Student: The target is ribosomal protein L37E from Actinomycetes.

Target sequence: MPGWKIGQDIQDLLAYAKAEGAAGYEVHEVRLCQCASCGGRVFGLHGDPEENTAKRLCRGCGREHFIADSGDYWDDSKAGIMVCECDGDSDEEDFELAVAFSLYEGGDGIRALAVSSRCVACGRLGYWDDWMVRSGDLHLLDLA

Starting antibody Fv: VH: QVQLQESGPGLVKPSQTLSLTCSFSGFSLSSSSVQVGWIRQPSGKGLEWLAYINYEDEKSYNPSLKSRLTISKDTSKNQVSLKITSVTAADTAVYFCARVRIRKFDYWGQGTLVTVSS VL: DIQMTQSTSSLSASVGDRVTITCRASQRIDGVLAWYQQKPGKAVKLLIYYATLLHSGVPSRFSGSGSGTDYTLTISSLQQEDFATYFCQQAESEPLTFGQGTKLEIK

All structures and binding effects here are computed predictions, not measurements.

Is H:Ser32→Tyr + H:Arg103→Leu predicted to be better, worse or tied with the start? H: and L: mark the antibody's heavy and light chains, each numbered sequentially; target residues have no prefix.

Tutor: H:Ser32 in CDR-H1 grazes Ile6, and H:Arg103 in CDR-H3 forms a salt bridge with Asp9. The prediction is far worse, with no reliable pose. Leucine cannot pair with Asp9, a plausible cost, though tyrosine may contribute.

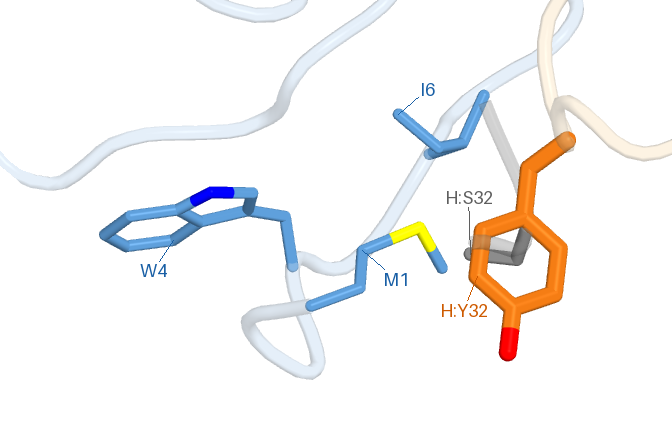
H:Ser32→Tyr is shown near Met1, Trp4 and Ile6, with the old side chain gray, the new one orange and target residues blue. Only one of the repeated predictions is pictured each time, with dashes for its possible hydrogen bonds; the text goes by what most predictions agree on, which may be fewer bonds.

Student: Which way does predicted binding move with L:Asp30→Asn + L:Leu53→Asp?

Tutor: L:Asp30 in CDR-L1 forms a salt bridge with Arg41, and L:Leu53 in CDR-L2 rests against Asp94. It moves sharply downward, leaving the placement uncertain. Asparagine gives up a charge pair, while the new aspartate may repel Asp94.

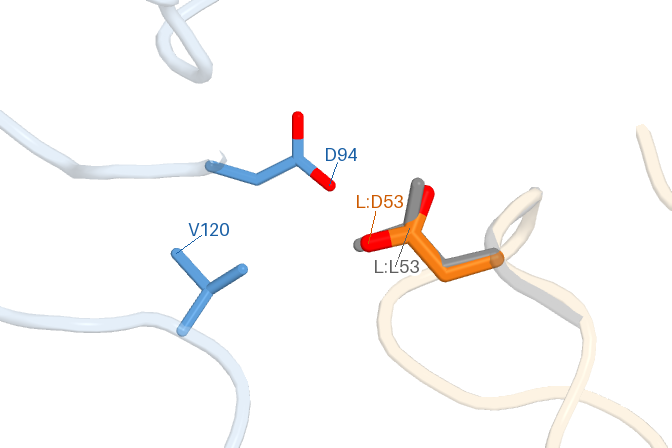
L:Leu53→Asp is overlaid on the earlier design's pose, near Asp94 and Val120.

Student: Is H:Ser32→Phe + H:Arg103→His harmful or helpful?

Tutor: These again replace the light touch on Ile6 and the bridge to Asp9. Very harmful, the prediction suggests, and no dependable complex emerges. Histidine, shorter and mostly neutral, probably replaces arginine poorly, but its effect cannot be separated from phenylalanine's.

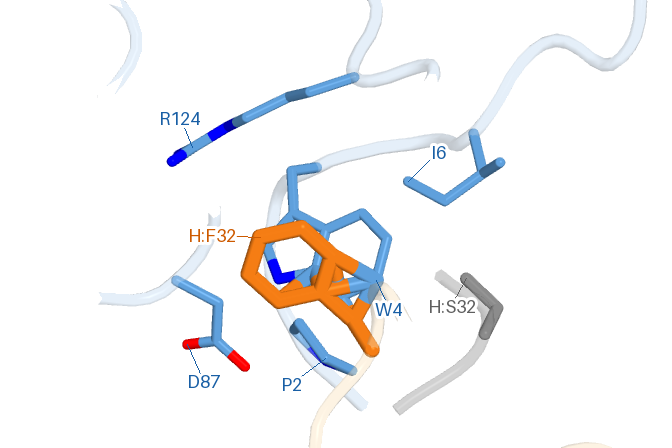
H:Ser32→Phe is shown with Pro2, Trp4, Ile6 and Asp87.

Student: Does L:Tyr50→Leu retain less affinity than the best design so far?

Tutor: L:Tyr50 in CDR-L2 lies against Val42, Glu96 and Val120 and hydrogen-bonds to Glu96. Yes, predicted affinity is far lower, with no clear binding mode. Leucine lacks both the broad ring and the hydroxyl, so hydrophobicity alone seems insufficient.

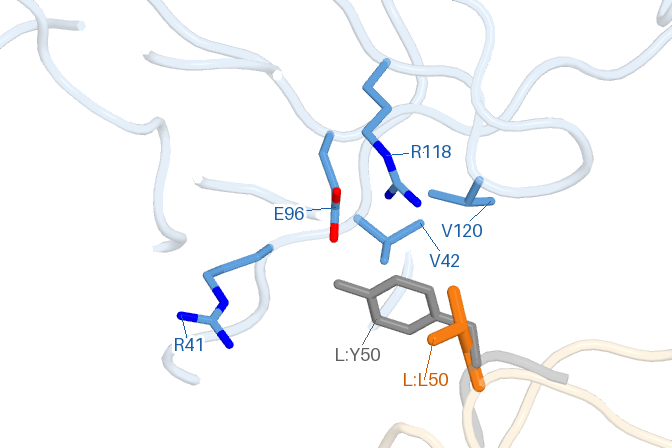
L:Tyr50→Leu is shown with Val42, Glu96 and Val120.

Student: Should L:Tyr49→Ala be considered a downgrade?

Tutor: This framework tyrosine covers Val120 and Ala121. Yes, a predicted downgrade, and the pose is uncertain. A methyl group presumably cannot cover that nonpolar patch.

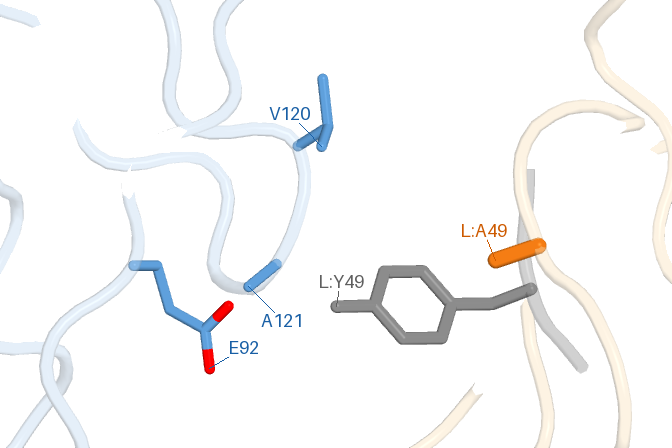
L:Tyr49→Ala is shown with Glu92, Val120 and Ala121.

Student: How would you tag H:Arg99→His + H:Ile102→Phe: better, worse or tie?

Tutor: In CDR-H3, H:Arg99 forms a salt bridge with Asp89, and H:Ile102 lies along Val120 through Gly123. Far worse, as modelled, without a trustworthy pose. Histidine may lose the charge pairing, and the rigid phenyl ring may crowd that stretch.

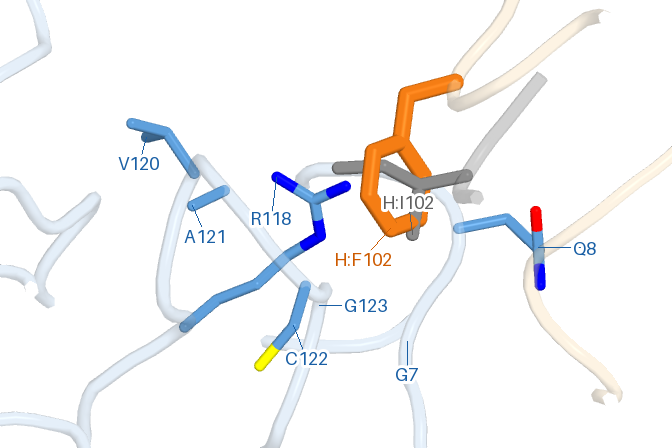
H:Ile102→Phe is shown with Gln8 and Val120 through Gly123.

Student: In which direction does H:Tyr55→Leu + H:Arg103→Gln shift binding?

Tutor: H:Tyr55 in CDR-H2 has no consistent target contact, while H:Arg103 pairs with Asp9. Predicted binding deteriorates greatly, and the placement is unresolved. Losing the positive charge is the simplest explanation, though it is not isolated here.

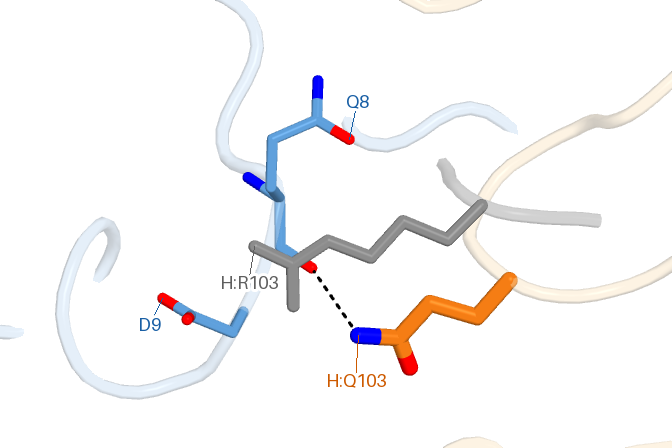
H:Arg103→Gln is shown with Gln8 and Asp9.

Student: Does H:Ser32→Pro harm or help?

Tutor: The serine only brushes Ile6. Proline is predicted to help, making this the best design so far. It sits against Pro2 and Trp4, where its compact nonpolar ring probably suits their rings better than a hydroxyl does. It may also stiffen CDR-H1.

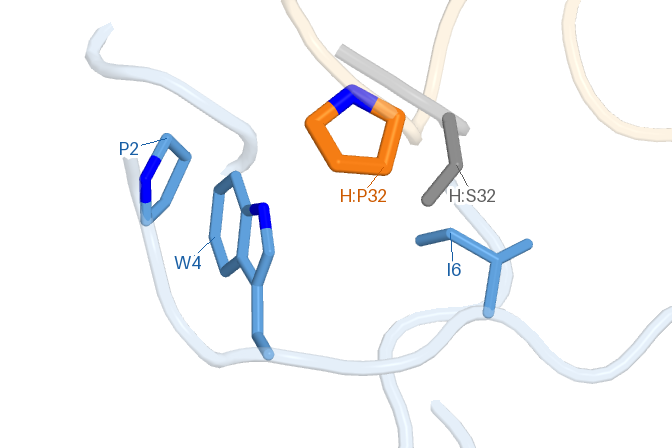
H:Ser32→Pro is shown with Pro2, Trp4 and Ile6.

Student: Does H:Pro32→Met + H:Ser33→Thr hold less affinity than that proline design?

Tutor: H:Pro32 touches Pro2 and Trp4; H:Ser33 touches Ile6 and hydrogen-bonds to Asp87. Yes, it is expected to hold less. Methionine contacts Lys5 and Ile6 instead, and H:Ile102 loses contact with Gln8. Threonine keeps serine's interactions and adds packing against Asp87 and Cys122. Losing proline may outweigh those additions, or threonine may itself fit less well.

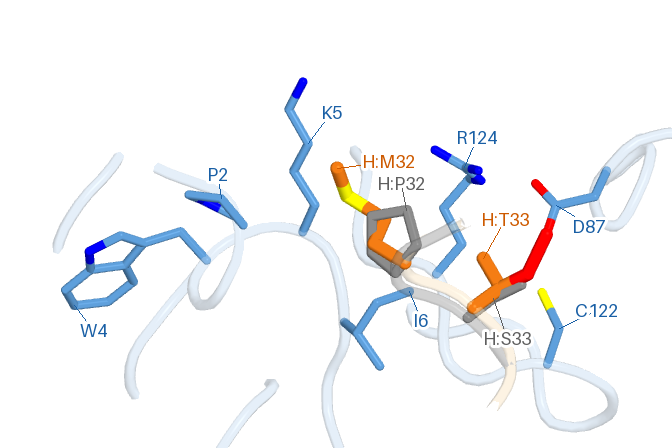
H:Pro32→Met + H:Ser33→Thr is shown with Trp4, Lys5, Ile6, Asp87 and Cys122.

Student: Would H:Arg101→Ser count as a downgrade?

Tutor: In the proline design, this CDR-H3 arginine hydrogen-bonds to the Cys86 backbone and leans on Cys86 and Cys122. Yes, a large predicted downgrade, with no convincing pose. Serine is probably too short to span the same contacts, and it removes a positive charge near an acidic loop.

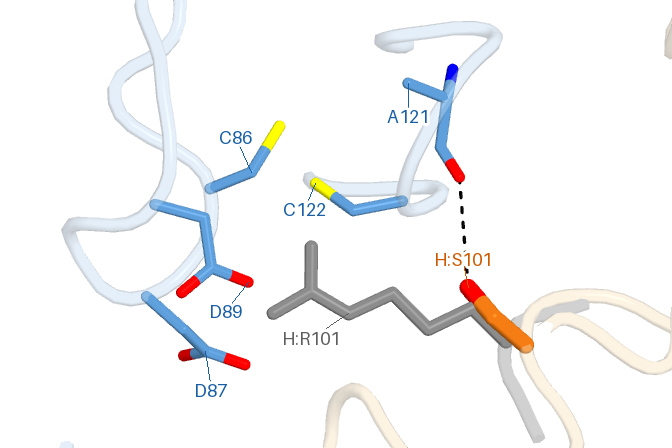
H:Arg101→Ser is shown with Cys86, Asp87, Asp89 and Cys122.

Student: Better, worse or tie for H:Tyr55→His + H:Ile102→Ala?

Tutor: H:Tyr55 has no lasting contact, and H:Ile102 now meets Gln8, Ala121 and Cys122. Better, by prediction, so both substitutions carry forward. Histidine also lacks a steady partner, and alanine touches only Cys122. However, H:Arg103 regains the Asp9 salt bridge, which the proline design lacks. A smaller neighbor may give it room, although histidine could share the credit.

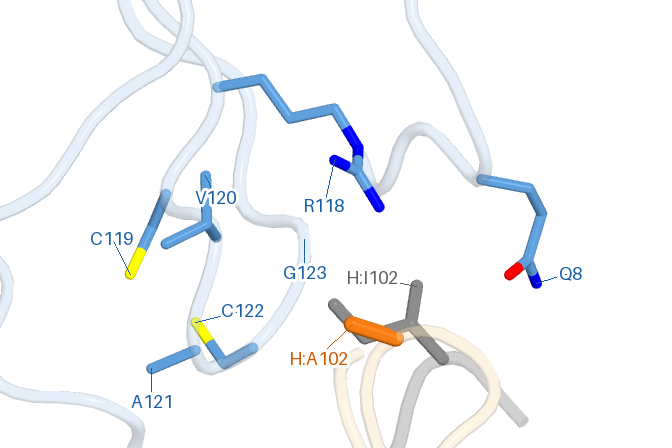
H:Ile102→Ala is shown with Gln8, Ala121 and Cys122.

Student: From there, where does binding go with H:Ala102→Leu + H:Arg103→His?

Tutor: The alanine touches Cys122, and the arginine pairs with Asp9. Computed binding falls steeply, and no pose is credible. Leucine may crowd the site while histidine forfeits the charge pair.

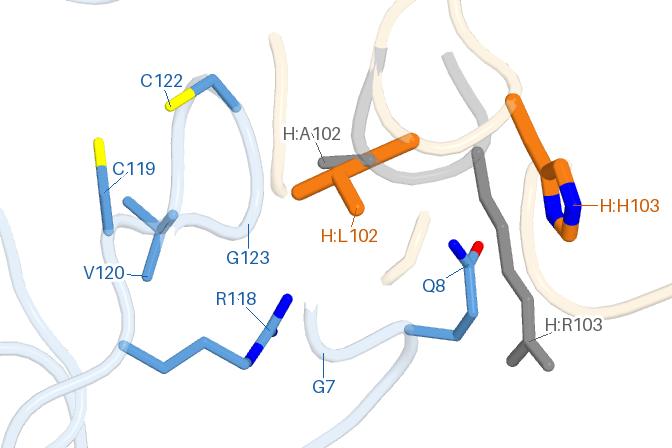
H:Ala102→Leu + H:Arg103→His is shown with Gly7, Gln8, Val120 and Cys122.

Student: Is H:Val34→Ile + L:Ala91→Tyr helpful or harmful?

Tutor: H:Val34 in CDR-H1 just reaches Asp87, and L:Ala91 in CDR-L3 has no regular target contact. Helpful, according to the prediction, and both join the best design so far. Neither new side chain steadily touches the target. Elsewhere, H:Lys104 gains a hydrogen bond to the Val120 backbone, and H:Ser31 trades its hydrogen bond to Asp87 for packing. The loops may be subtly repositioned, but the contacts do not clearly explain the gain.

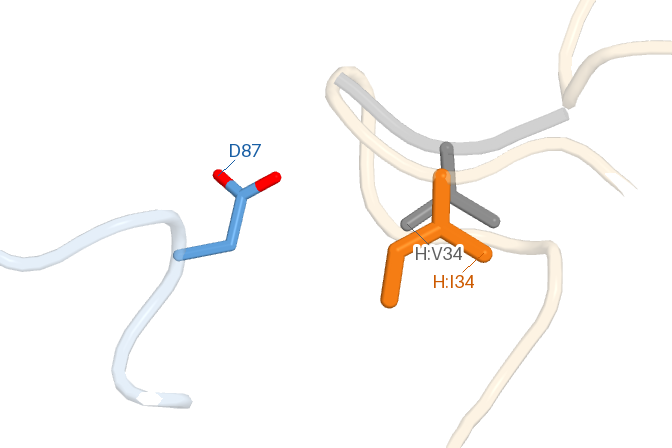
H:Val34→Ile is shown with Asp87.

Student: Does H:Lys104→Trp + L:Tyr50→Trp retain less affinity than this design?

Tutor: H:Lys104 in CDR-H3 hydrogen-bonds to the backbone of Val120 and Ala121; L:Tyr50 contacts Val42 and Val120 and bonds to Glu96. Yes, far less is predicted, with no settled pose. Tryptophan reproduces neither lysine's flexible amine nor tyrosine's hydroxyl, and it may be too bulky at either site.

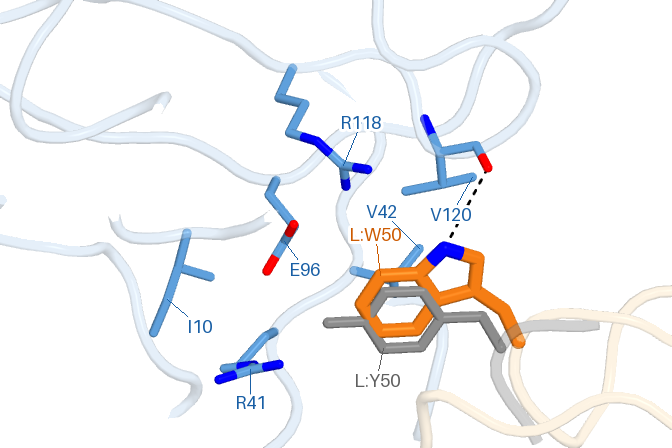
L:Tyr50→Trp is shown with Val42, Glu96 and Val120.

Student: Is H:Pro32→Ser + H:Ala102→Val a downgrade?

Tutor: Here the proline rests on Trp4 and the alanine on Cys122. Yes, a modelled downgrade. Serine only skims Trp4 and Ile6, while valine touches Gln8 and Cys122. The H:Arg103 bridge to Asp9 disappears, H:Ser33 leaves Cys122, and H:Ser31 returns from packing to hydrogen bonding with Asp87. Weaker Trp4 contact and a displaced arginine could both matter. Still, the start holds that bridge with H:Ile102, so size alone does not decide it.

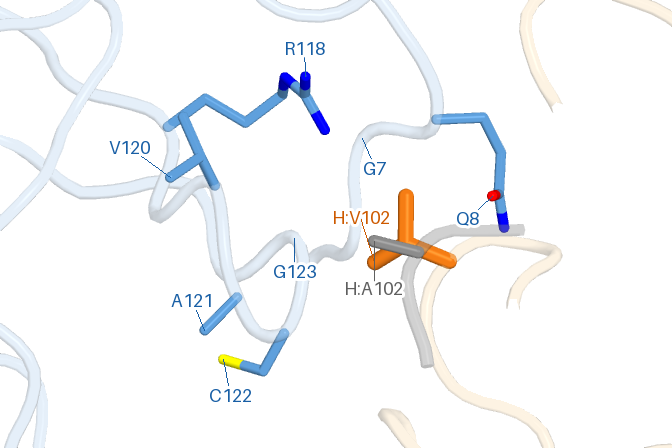
H:Ala102→Val is shown with Gln8, Ala121 and Cys122.

Student: Which tag fits H:Arg101→Ser + L:Asp30→Tyr: better, worse or tie?

Tutor: H:Arg101 now forms a salt bridge with Asp89 and touches Cys122, while L:Asp30 pairs with Arg41. Worse, in the prediction. Serine hydrogen-bonds to the Ala121 backbone, tyrosine lies against Arg41, L:Glu92 picks up a salt bridge to Arg41, and H:Arg103 adds packing against Asp9. Meanwhile, H:Ser31 and H:Ser33 lose their packing against Asp87 and Cys122, respectively. The new contacts apparently fail to repay the losses, consistent with the earlier cost of H:Arg101→Ser alone.

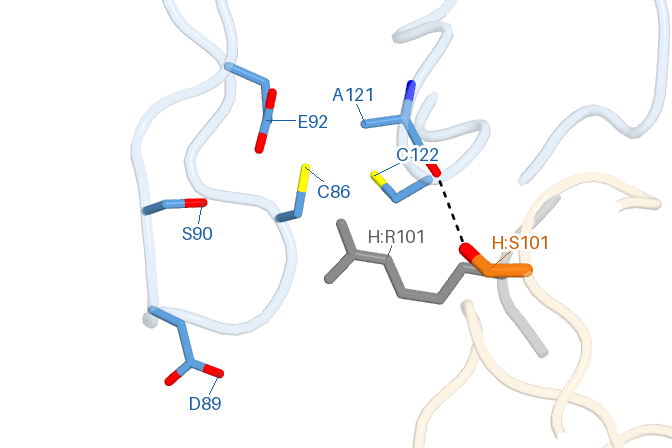
H:Arg101→Ser is shown with Asp89, Ala121 and Cys122.

Student: Which design is best overall?

Tutor: The one carrying H:Ser32→Pro + H:Val34→Ile + H:Tyr55→His + H:Ile102→Ala + L:Ala91→Tyr. It is predicted to bind far better than the start, with moderate confidence in its interface.

Its sequence is: VH: QVQLQESGPGLVKPSQTLSLTCSFSGFSLSSPSIQVGWIRQPSGKGLEWLAYINHEDEKSYNPSLKSRLTISKDTSKNQVSLKITSVTAADTAVYFCARVRARKFDYWGQGTLVTVSS VL: DIQMTQSTSSLSASVGDRVTITCRASQRIDGVLAWYQQKPGKAVKLLIYYATLLHSGVPSRFSGSGSGTDYTLTISSLQQEDFATYFCQQYESEPLTFGQGTKLEIK

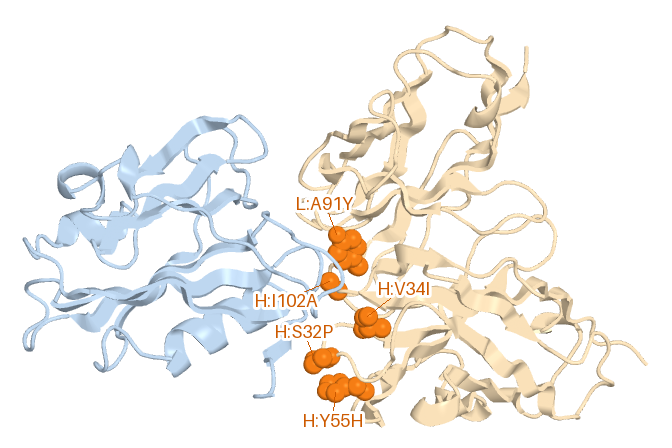
The whole complex shows the target in pale blue and the binder in pale orange, with side chains that differ from the start as orange spheres.

Student: What does this target want from a binder?

Tutor: The predictions favor complementary charges on its loops: H:Arg99 and H:Arg101 for Asp89, H:Arg103 for Asp9, and L:Asp30 for Arg41. Around Val120 and Ala121, they favor H:Lys104 bonding to the backbone and the rings of L:Tyr49 and L:Tyr50, the latter also bonding to Glu96. Compact residues suit the neighboring sites: H:Pro32 against Trp4, H:Ser31 and H:Ser33 at Asp87, and probably H:Ala102 against Cys122.

Single substitutions give the clearest support for H:Pro32, H:Arg101, L:Tyr49 and L:Tyr50. Paired variants also argue, less directly, against replacing H:Arg103, enlarging H:Ala102, putting an acid in place of L:Leu53 beside Asp94, or introducing tryptophan at H:Lys104 and L:Tyr50.